A nanobody against a Microbacteriaceae ATP-binding cassette protein

The nanobody covered a largely hydrophobic surface of loops, helices and a short stretch of strand on its target, an ATP-binding cassette domain-containing protein from Microbacteriaceae. All structures and binding outcomes here were computed, not measured.

Target sequence: MSLAPPIATLSAGRIDRAGRSILHDVGLTIPASSLTVVTGANGSGKSTLLLALAGLHPLSNGTLTIADGARRALVLQRSAVTDALPLTVANVVAMGRWFPSRQRDRRRDCLIIAESVSAVGLRGLEKASLSTLSGGQRQRALLAQGLAQRAEILLLDEPAASLDQDGNALLARCIERERARGVAVVLVTHDPVDGLNATQRLHVSAGHVARVA

Starting nanobody: EVQLVESGGGLVQPGGSLRLSCAASGVTFGFIIPGWFRQAPGKGREFVATHYDPGGRSRTNYADSVKGRFTISRDNAGNSVYLQMNSLRAEDTAVYYCLFTAAASRHVLALIQYWGQGTQVTVSS

Backbone model:
């Protein structure tokens, strides 16, 4: 059998935090162009799993294997990012174009930034301060920052938490566009999001991650 | 793990000067937007200064109450940040916190914020 390797594989993962075991014996495989939806109660370890998949929280046991050269974009829920700094939408989205090993192409970066802002429905608000935006608009600005990265893996923490029906439709379209580009999307949420065509659905409870569809 | 440590606080007379430093550890690469915040007793945390510089000399922003008296700066490596505080007033008495926004590794870019532990500045005759 000769199948393309997955873009990410977590095998027998254990994740501890501050001496407490948060997740045990986690196994999952993430194909390219896939959508993985992770559900669970607040405090269940969903965000901890996402940080581990991003490589920003170490495993205490097990392995995480990422396809060679694959970059990971992590978009945290807006509540984890202070709006106290005087940043504009353009400032935040432009952060997605920063990588230390890349020669800057100002023209291409400007085009990608503009496309990402438009994709989340924030055209015309590029110079607006984040502090003047609604919660849903702020979440969409953070999503645009993730889209602007053009990563191979897109990790989304509660991306729909502050979105209305129109914002949820935009999120679904953004996800499908990224998947059509070959991007693997992992989305953590406690509530269902309409219009998502998940490749796999996982549930986090009592320190365990199980496939539920 | 990323840790931010502030230093340089202390007791100073009105009209005096202090220089605060904030050093990051556990950071190997950094796109960093540094900021300084302060919290007076019984009050909320308030913005003091920030420096946004994505690839060139750019913009500093200051709270109106500190403009012309405080200057934010950073070293060339970008992992240390400073707040020069001149012409200090009693109202500047607070715990000062540094904030770093966004950090990246070679393969991961995330918008994450790290706060320091704080350093006390007391302006008193």
């Amino acid at each position: 059998m000769s199948l393309a390797p997955p873009i990410a594989t977590l095998s027998a993962g254990r994740i501890d935090r501050a001496g407490r075991s948060i997740l045990h014996d986690v196994g999952l495989t993430i194909p390219a162009s896939s959508l993985t939806v992770v559900t669970g109660a607040n405090g269940s370890g969903k965000s901890t799993l996402l940080l581990a998949l991003a490589g920003l929280h170490p495993l205490s046991n097990g392995t995480l294997t990422i396809a060679d050269g694959a970059r990971r974009a992590l978009v945290l829920q807006r509540s984890a990012v202070t709006d106290a700094l005087p940043l504009t939408v353009a400032n935040v989205v432009a952060m997605g174009r920063w990588f230390p090993s890349r020669q800057r192409d100002r023209r291409r970066d400007c085009l990608i930034i503009a496309e990402s802002v438009s994709a989340v429905g924030l055209r015309g608000l590029e110079k607006a301060s984040l502090s003047t935006l609604s919660g849903g608009q702020r979440q969409r600005a953070l999503l645009a920052q993730g889209l602007a990265q053009r990563a191979e893996i897109l990790l989304l923490d509660e991306p729909a938490a502050s979105l209305d029906q129109d914002g949820n439709a935009l999120l679904a379209r953004c996800i499908e566009r990224e998947r059509a580009r070959g991007v693997a999307v992992v989305l953590v949420t406690h509530d269902p999001v309409d219009g998502l065509n998940a490749t796999q659905r996982l549930h986090v409870s009592a320190g365990h991650v199980a496939r539920v569809a | 793990e990323v840790q931010l440590v502030e230093s340089g606080g202390g007791l100073v007379q009105p009209g005096g000067s202090l220089r605060l430093s904030c050093a990051a550890s556990g950071v190997t690469f950094g796109f960093i937007i540094p900021g300084w915040f302060r919290q007076a007793p019984g009050k909320g945390r308030e913005f003091v200064a920030t420096h946004y510089d994505p690839g060139g000399r750019s913009r500093t922003n200051y709270a109106d109450s500190v403009k012309g008296r405080f200057t934010i700066s950073r070293d060339n490596a970008g992992n240390s940040v400073y707040l020069q505080m001149n012409s200090l007033r009693a109202e500047d008495t607070a715990v000062y916190y540094c904030l770093f926004t966004a950090a990246a590794s070679r393969h991961v870019l995330a918008l994450i914020q790290y706060w320091g532990q704080g350093t006390q500045v007391t302006v008193s005759s």

Numbering runs sequentially along each chain rather than by an antibody scheme, and residues are the nanobody's unless marked as the target's. Each mutant was made from the best design so far, the parent, and compared with it.

The first mutant was p.Tyr52Leu + p.His107Gly. Tyr52 in CDR2 hydrogen-bonded to the backbone of target Asn91, and the backbone of CDR3's His107 paired with that of target Arg72. These edits were expected to reduce affinity and were dropped. Leu52 touched target Leu87, but those hydrogen bonds disappeared, as did Leu109's backbone pairing with the target strand, which probably explained the loss.

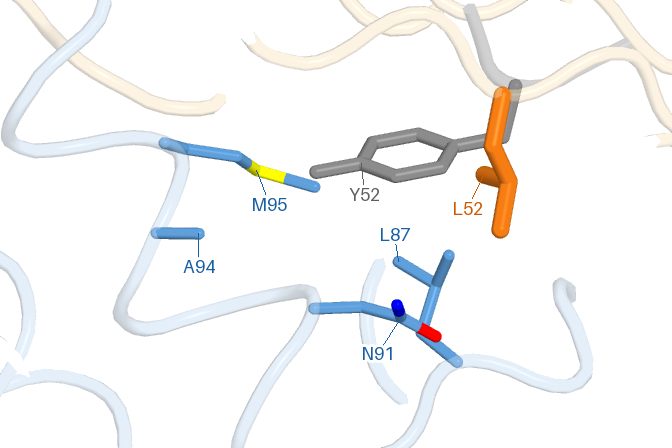
p.Tyr52Leu beside target Leu87 and Asn91, with the old side chain gray, the new one orange and target residues blue. Only one of the repeated predictions is pictured each time, with dashes for its possible hydrogen bonds; the text follows the consensus of the predictions, so the two can differ.

In p.Thr28Lys + p.Pro54Val + p.Ala110Leu, only Ala110 had a steady partner, target Leu74. The combination was expected to enhance affinity and became the parent. Val54 settled against target Met95 and Trp98, Leu110 reached target Leu56, and Lys28 stayed free. Added hydrophobic contact was the likely gain, though no edit was tested alone.

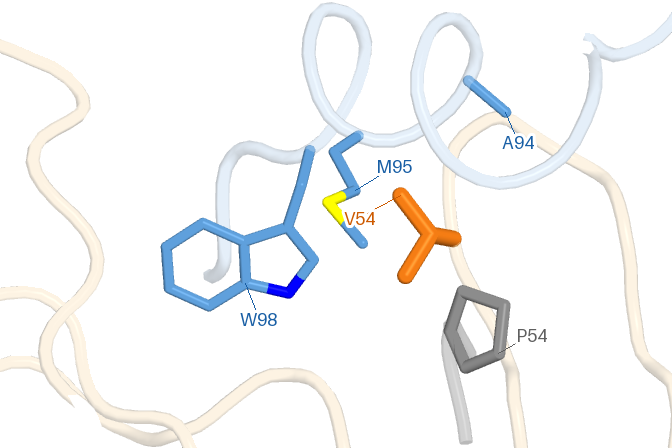
p.Pro54Val with target Ala94, Met95 and Trp98.

Next, p.Asp53Leu + p.Leu99Ile changed an aspartate without lasting contacts and a CDR3 leucine resting on target Leu85. Affinity was expected to fall, so the parent stayed. Ile99 kept that contact and Leu53 grazed target Trp98. Tyr52's hydrogen bond left the backbone of target Asn91 for its side chain, and Val54 lost target Met95, suggesting a disturbed CDR2.

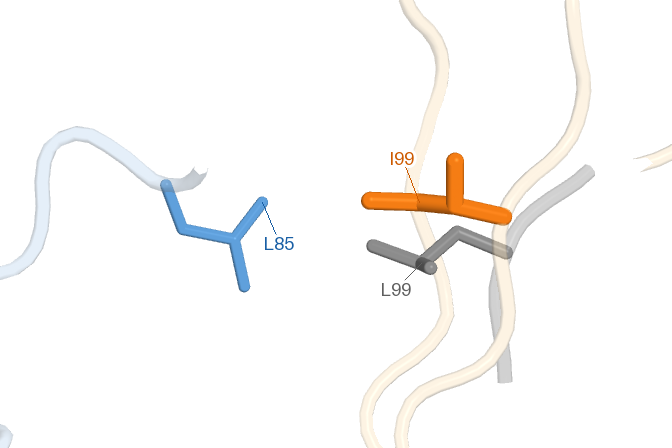
p.Leu99Ile next to target Leu85.

The mutant p.Phe31Thr + p.Tyr52Leu replaced a CDR1 ring brushing target Trp98 and the tyrosine lying against target Leu87 and Asn91. It was expected to reduce affinity and was set aside. Thr31 still brushed the tryptophan. Leu52 touched target Asn91 but had no hydroxyl to bond with its backbone, a plausible cost in both leucine mutants.

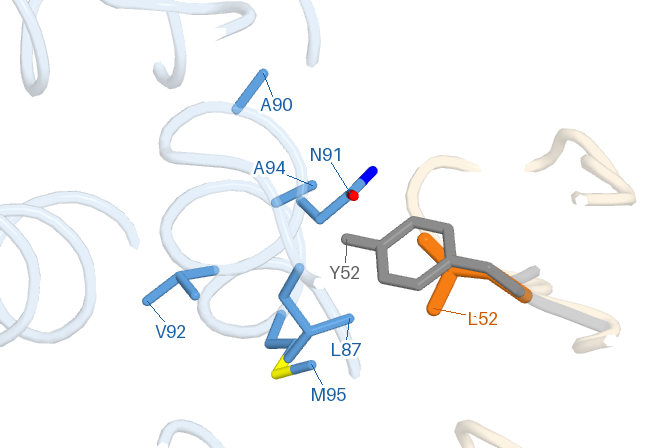
p.Tyr52Leu among target Leu87, Asn91 and Met95.

Before p.Phe29Val + p.Val108Phe + p.Leu109Glu, Phe29 skimmed target Trp98, Val108 met target Ala54, Arg72 and Leu74, and Leu109 met target Met95 and Gln149. A large reduction in affinity was expected, and the parent was kept. The nanobody could not be placed reliably, leaving its contacts unknown. A charge in leucine's hydrophobic seat, or crowding at 108, may have been responsible.

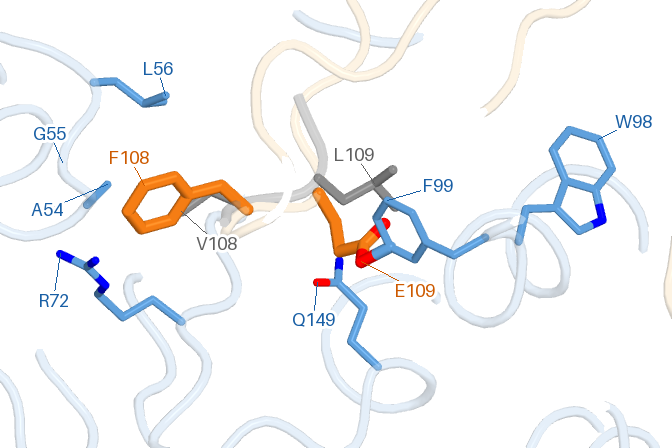
p.Val108Phe + p.Leu109Glu with target Ala54, Arg72 and Gln149.

With p.Phe29Leu + p.Val54Tyr + p.Leu111Met, the same peripheral phenylalanine changed alongside Val54, on target Met95 and Trp98, and Leu111, on target Val81 and Met95. The set was expected to reduce affinity greatly and was dropped. The pose shifted: Tyr54 met target Ala94 and Trp98, Met111 met target Met95 and Trp98, and Leu29 had no partner. Tyrosine was perhaps too bulky for the valine's place.

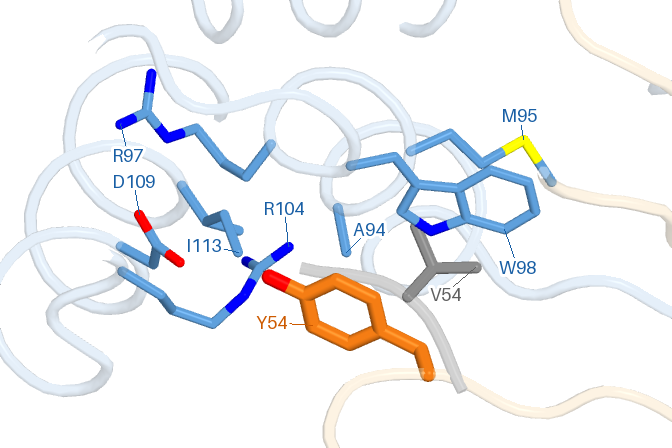
p.Val54Tyr near target Ala94, Met95 and Trp98.

The pair p.Asp53Gly + p.Arg57Tyr altered the unengaged aspartate and an arginine just reaching target Ala94 and Ile113. Predicted affinity was about the same, and the parent stood. Tyr57 lay against target Ala90, Ala94 and Ile113, but Val54 lost target Met95, so gains and losses may have cancelled.

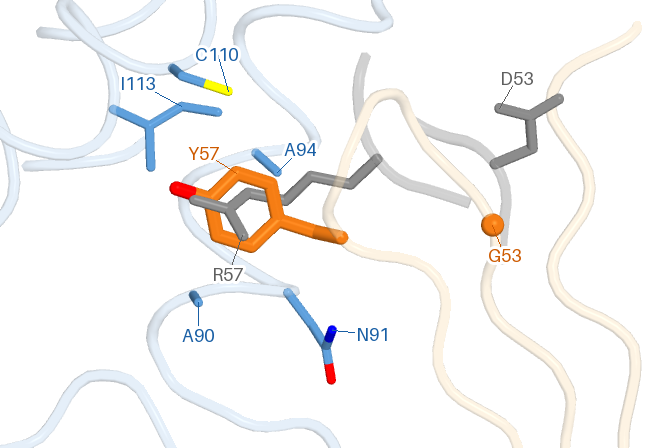
p.Asp53Gly + p.Arg57Tyr with target Ala90, Ala94 and Ile113.

In p.Phe29Tyr + p.Phe31Tyr + p.Gly55Glu, both phenylalanines had lightly touched target Trp98, while Gly55 bordered target Ala94, Arg97 and Asp109. The edits were expected to reduce affinity sharply and were discarded. The nanobody adopted another pose, with Tyr29 on target Leu56 and the other new residues disengaged. Glutamate may have fitted poorly beside the target aspartate.

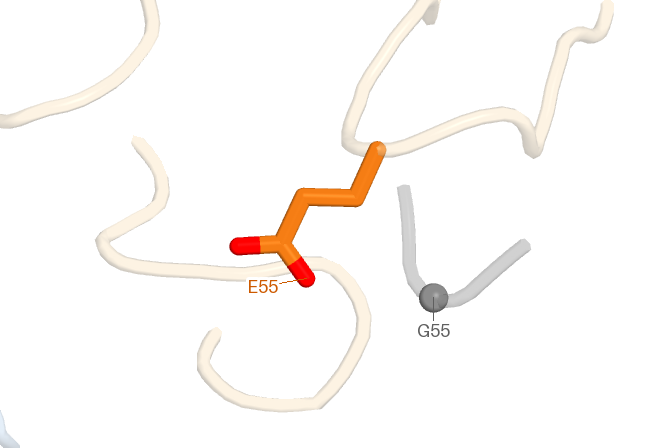
p.Gly55Glu, with the old binder laid onto the new pose and no target residue near enough to draw.

Then came p.Phe29Met + p.Gly56Tyr + p.Leu109Ile. Phe29 and Gly56 had glancing contacts with target Trp98 and Arg106 respectively, and Leu109 sat against target Met95 and Gln149. Much lower affinity was predicted, so the parent remained. Met29 was free, Tyr56 met target Arg106, and Ile109 exchanged target Met95 for Gly96. Branching near the backbone may have suited 109 poorly, although losing Phe29 could also have mattered.

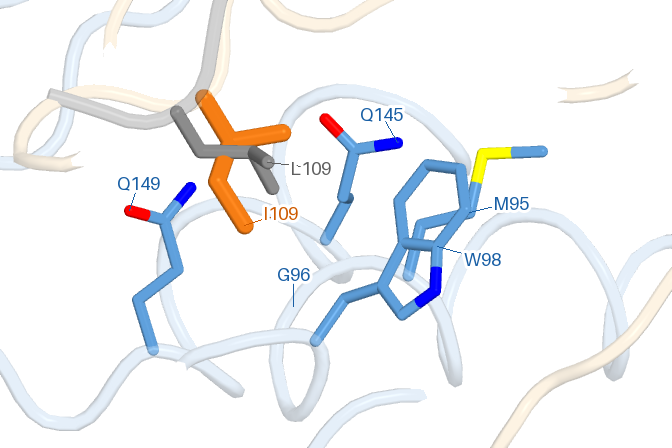
p.Leu109Ile amid target Met95, Gly96 and Gln149.

The edits p.Leu99Trp + p.Gln113Met replaced CDR3 residues touching target Leu85 and target Ala80 and Val81, respectively. They were expected to reduce affinity and were not kept. Trp99 retained target Leu85 and Met113 reached target Ala84, while framework Phe37 lost both. The new side chains probably displaced an existing contact.

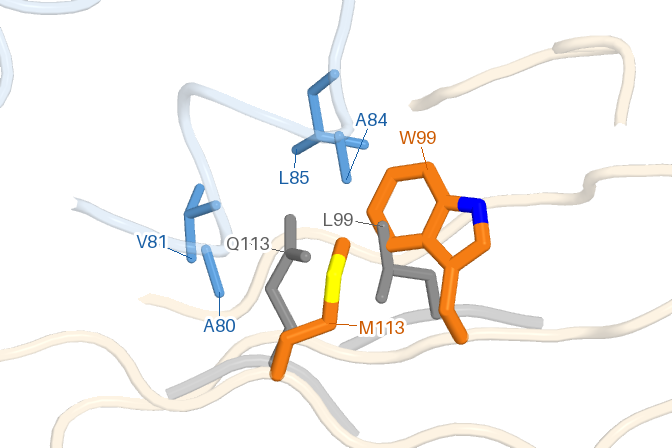
p.Leu99Trp + p.Gln113Met with target Ala80, Val81, Ala84 and Leu85.

For p.Gly55Ala + p.Ala103Pro + p.Arg106Pro, Gly55 had bordered target Ala94, Arg97 and Asp109, Ala103 had leaned on target Trp98, and the nanobody's Arg106 had been free. This mutant was expected to enhance affinity and took over as parent. Ala55 contacted target Arg97 and Thr50 regained target Pro86. The prolines touched little, but might have helped by stiffening CDR3.

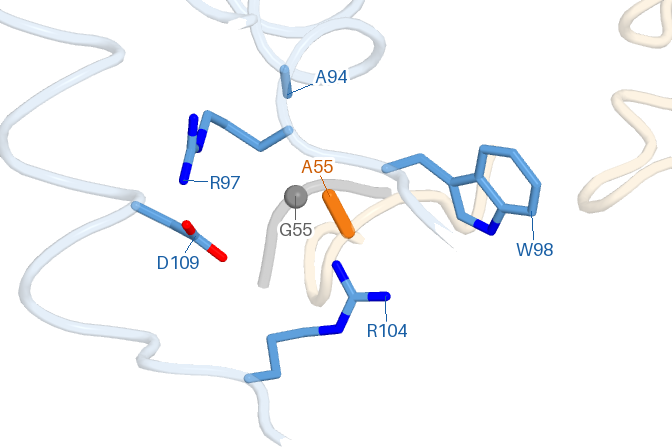
p.Gly55Ala beside target Ala94, Arg97 and Asp109.

The mutant p.Asp53Ser + p.Gln113Glu changed the free aspartate and a glutamine on target Ala80. It was expected to leave affinity essentially unchanged and was not adopted. Ser53 stayed free and Glu113 kept the same partner, suggesting that moving the charge mattered little.

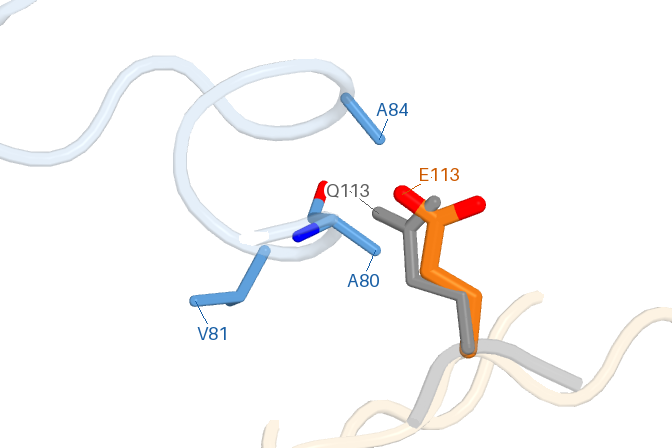
p.Gln113Glu near target Ala80, Val81 and Ala84.

In p.Arg57Ile + p.His107Arg, Arg57 had skirted target Ala90, Ala94 and Ile113, and His107 had grazed target Arg72. Enhanced affinity was expected, making this the new parent. Both new residues made only faint contacts, which did not explain the gain. The effect may have been indirect, since Phe31 and Pro103 gained target Phe99, and Ile33 gained target Trp98.

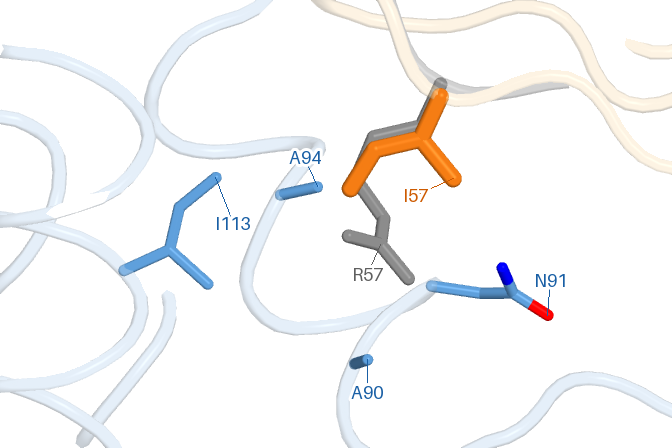
p.Arg57Ile with target Asn91, Ala94 and Ile113.

Before p.Thr50Ile + p.Thr101Lys + p.Leu109Met, Thr50 touched target Pro86, Thr101 brushed target Leu85 and Trp98, and Leu109 nestled among target Met95, Phe99, Gln145 and Gln149. The edits were expected to reduce affinity greatly and were dropped. Ile50 met target Leu85, Lys101 formed a salt bridge with target Asp83, and Met109 lay on target Met95 and Trp98. The bridge apparently could not offset hydrophobic contacts lost by Phe31, Ile33 and Val54, and the altered fit at 109.

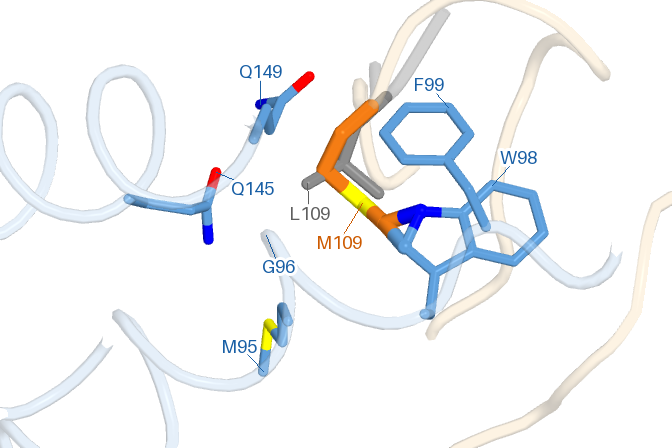
p.Leu109Met among target Met95, Trp98, Phe99 and Gln149.

The set p.Ser105Ala + p.Arg107Tyr + p.Leu109Phe changed that same leucine, a serine near target Leu56 and Phe99, and an arginine near target Arg72 and Phe99. Predicted affinity fell steeply, and the parent was retained. Tyr107 rested on target Arg72, but Phe109 kept only target Gln145, and Phe31 and Ile33 lost target Trp98. The ring was possibly too large for leucine's site.

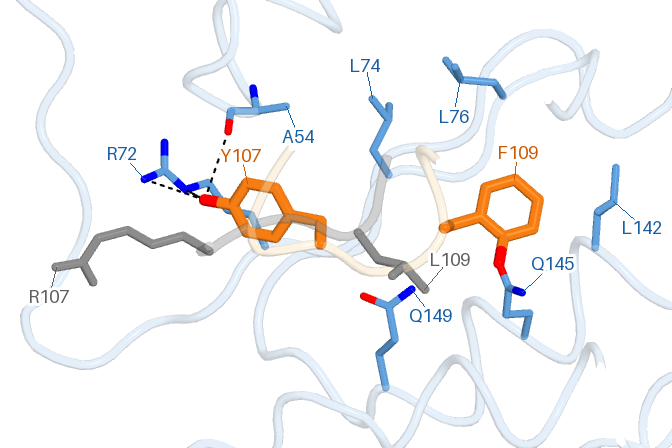
p.Arg107Tyr + p.Leu109Phe with target Arg72, Gln145 and Gln149.

With p.Phe31Gly + p.Thr50Ser + p.Leu110Tyr, the old partners were target Trp98, Phe99 and Pro100 for Phe31, target Pro86 for Thr50, and target Leu56 for Leu110. Little change in affinity was expected, so the parent stayed. Gly31 and Ser50 made only slight contact, while Tyr110 spanned target Leu56 and Leu76, perhaps compensating.

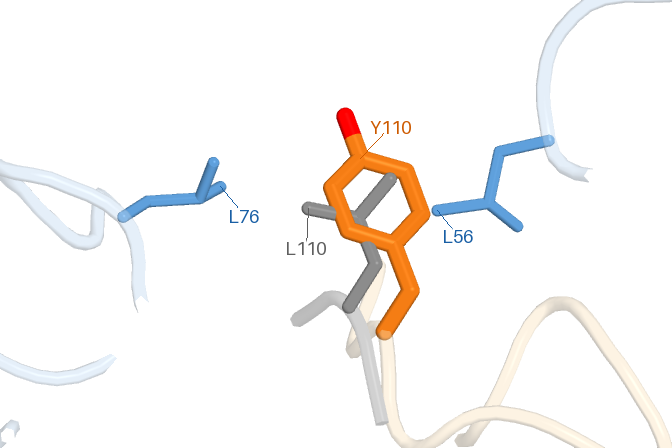
p.Leu110Tyr beside target Leu56 and Leu76.

The pair p.Tyr52Ser + p.Val54Met replaced the tyrosine on target Leu87, Asn91 and Met95 and the valine on target Met95 and Trp98. It was expected to reduce affinity and was discarded. Met54 kept the valine's partners and added target Ala94, whereas Ser52 scarcely reached the surface. Losing the ring and its hydrogen bond was the likelier cause.

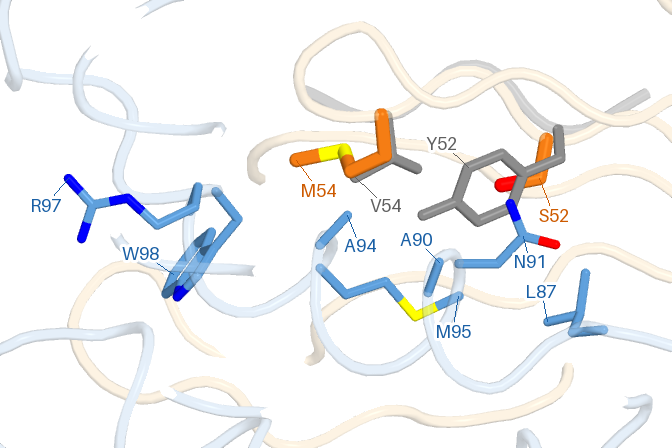
p.Tyr52Ser + p.Val54Met with target Leu87, Asn91, Met95 and Trp98.

In p.Gly56Ile + p.Ile112Ser, Gly56 had grazed target Arg106 and Ile112 had no regular partner. Predicted affinity held about level, and the edits were not carried forward. Ser112 brushed target Ala80. Ile56 touched target Arg106, Asp109, Cys110 and Ile113, and its backbone hydrogen-bonded to that arginine, but Leu109 lost target Phe99, possibly offsetting this.

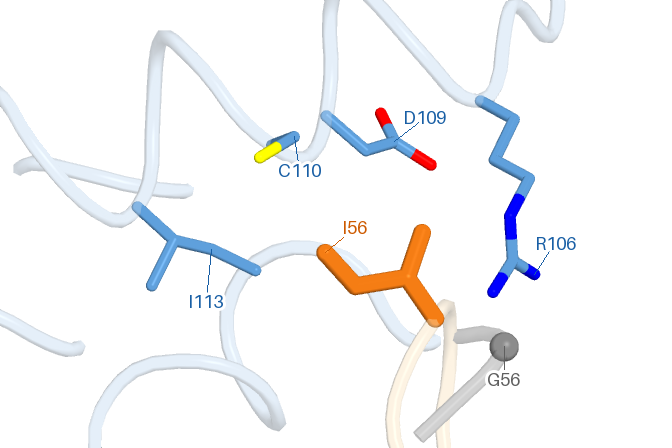
p.Gly56Ile with target Arg106, Asp109, Cys110 and Ile113.

The best design overall was p.Thr28Lys + p.Pro54Val + p.Gly55Ala + p.Arg57Ile + p.Ala103Pro + p.Arg106Pro + p.His107Arg + p.Ala110Leu. Together these edits were expected to enhance affinity greatly over the start, and the interface was modelled with confidence.

Final nanobody: EVQLVESGGGLVQPGGSLRLSCAASGVKFGFIIPGWFRQAPGKGREFVATHYDVAGISRTNYADSVKGRFTISRDNAGNSVYLQMNSLRAEDTAVYYCLFTAPASPRVLLLIQYWGQGTQVTVSS

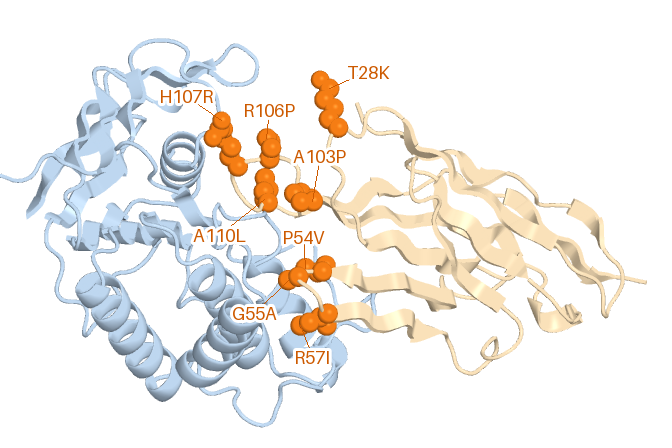
The final complex, with the target pale blue, the nanobody pale orange and side chains differing from the start as orange spheres.

The predictions favored hydrophobic cover for target Met95, Trp98 and Phe99, supplied by Phe31, Ile33, Val54, Pro103, Leu109 and Leu111, while Phe37, Phe47 and Leu99 covered the target's Ala84 to Pro86 loop. The clearest preferences, though inferred from combined edits, were tyrosine at 52, bonded to the backbone of target Asn91, and leucine at 109. Compact nonpolar residues at 54 and 55, leucine at 110, prolines at 103 and 106, and Ile57 with Arg107 accompanied predicted gains.

The predictions disfavored mutants with leucine or serine at 52, isoleucine or tryptophan at 99, tyrosine at 54, glutamate at 55, or glutamate, isoleucine, methionine or phenylalanine at 109. Every mutant replacing Phe29 also fared much worse, although each carried other suspect edits. Extra contacts at the rim brought no predicted benefit when central hydrophobic contacts were lost.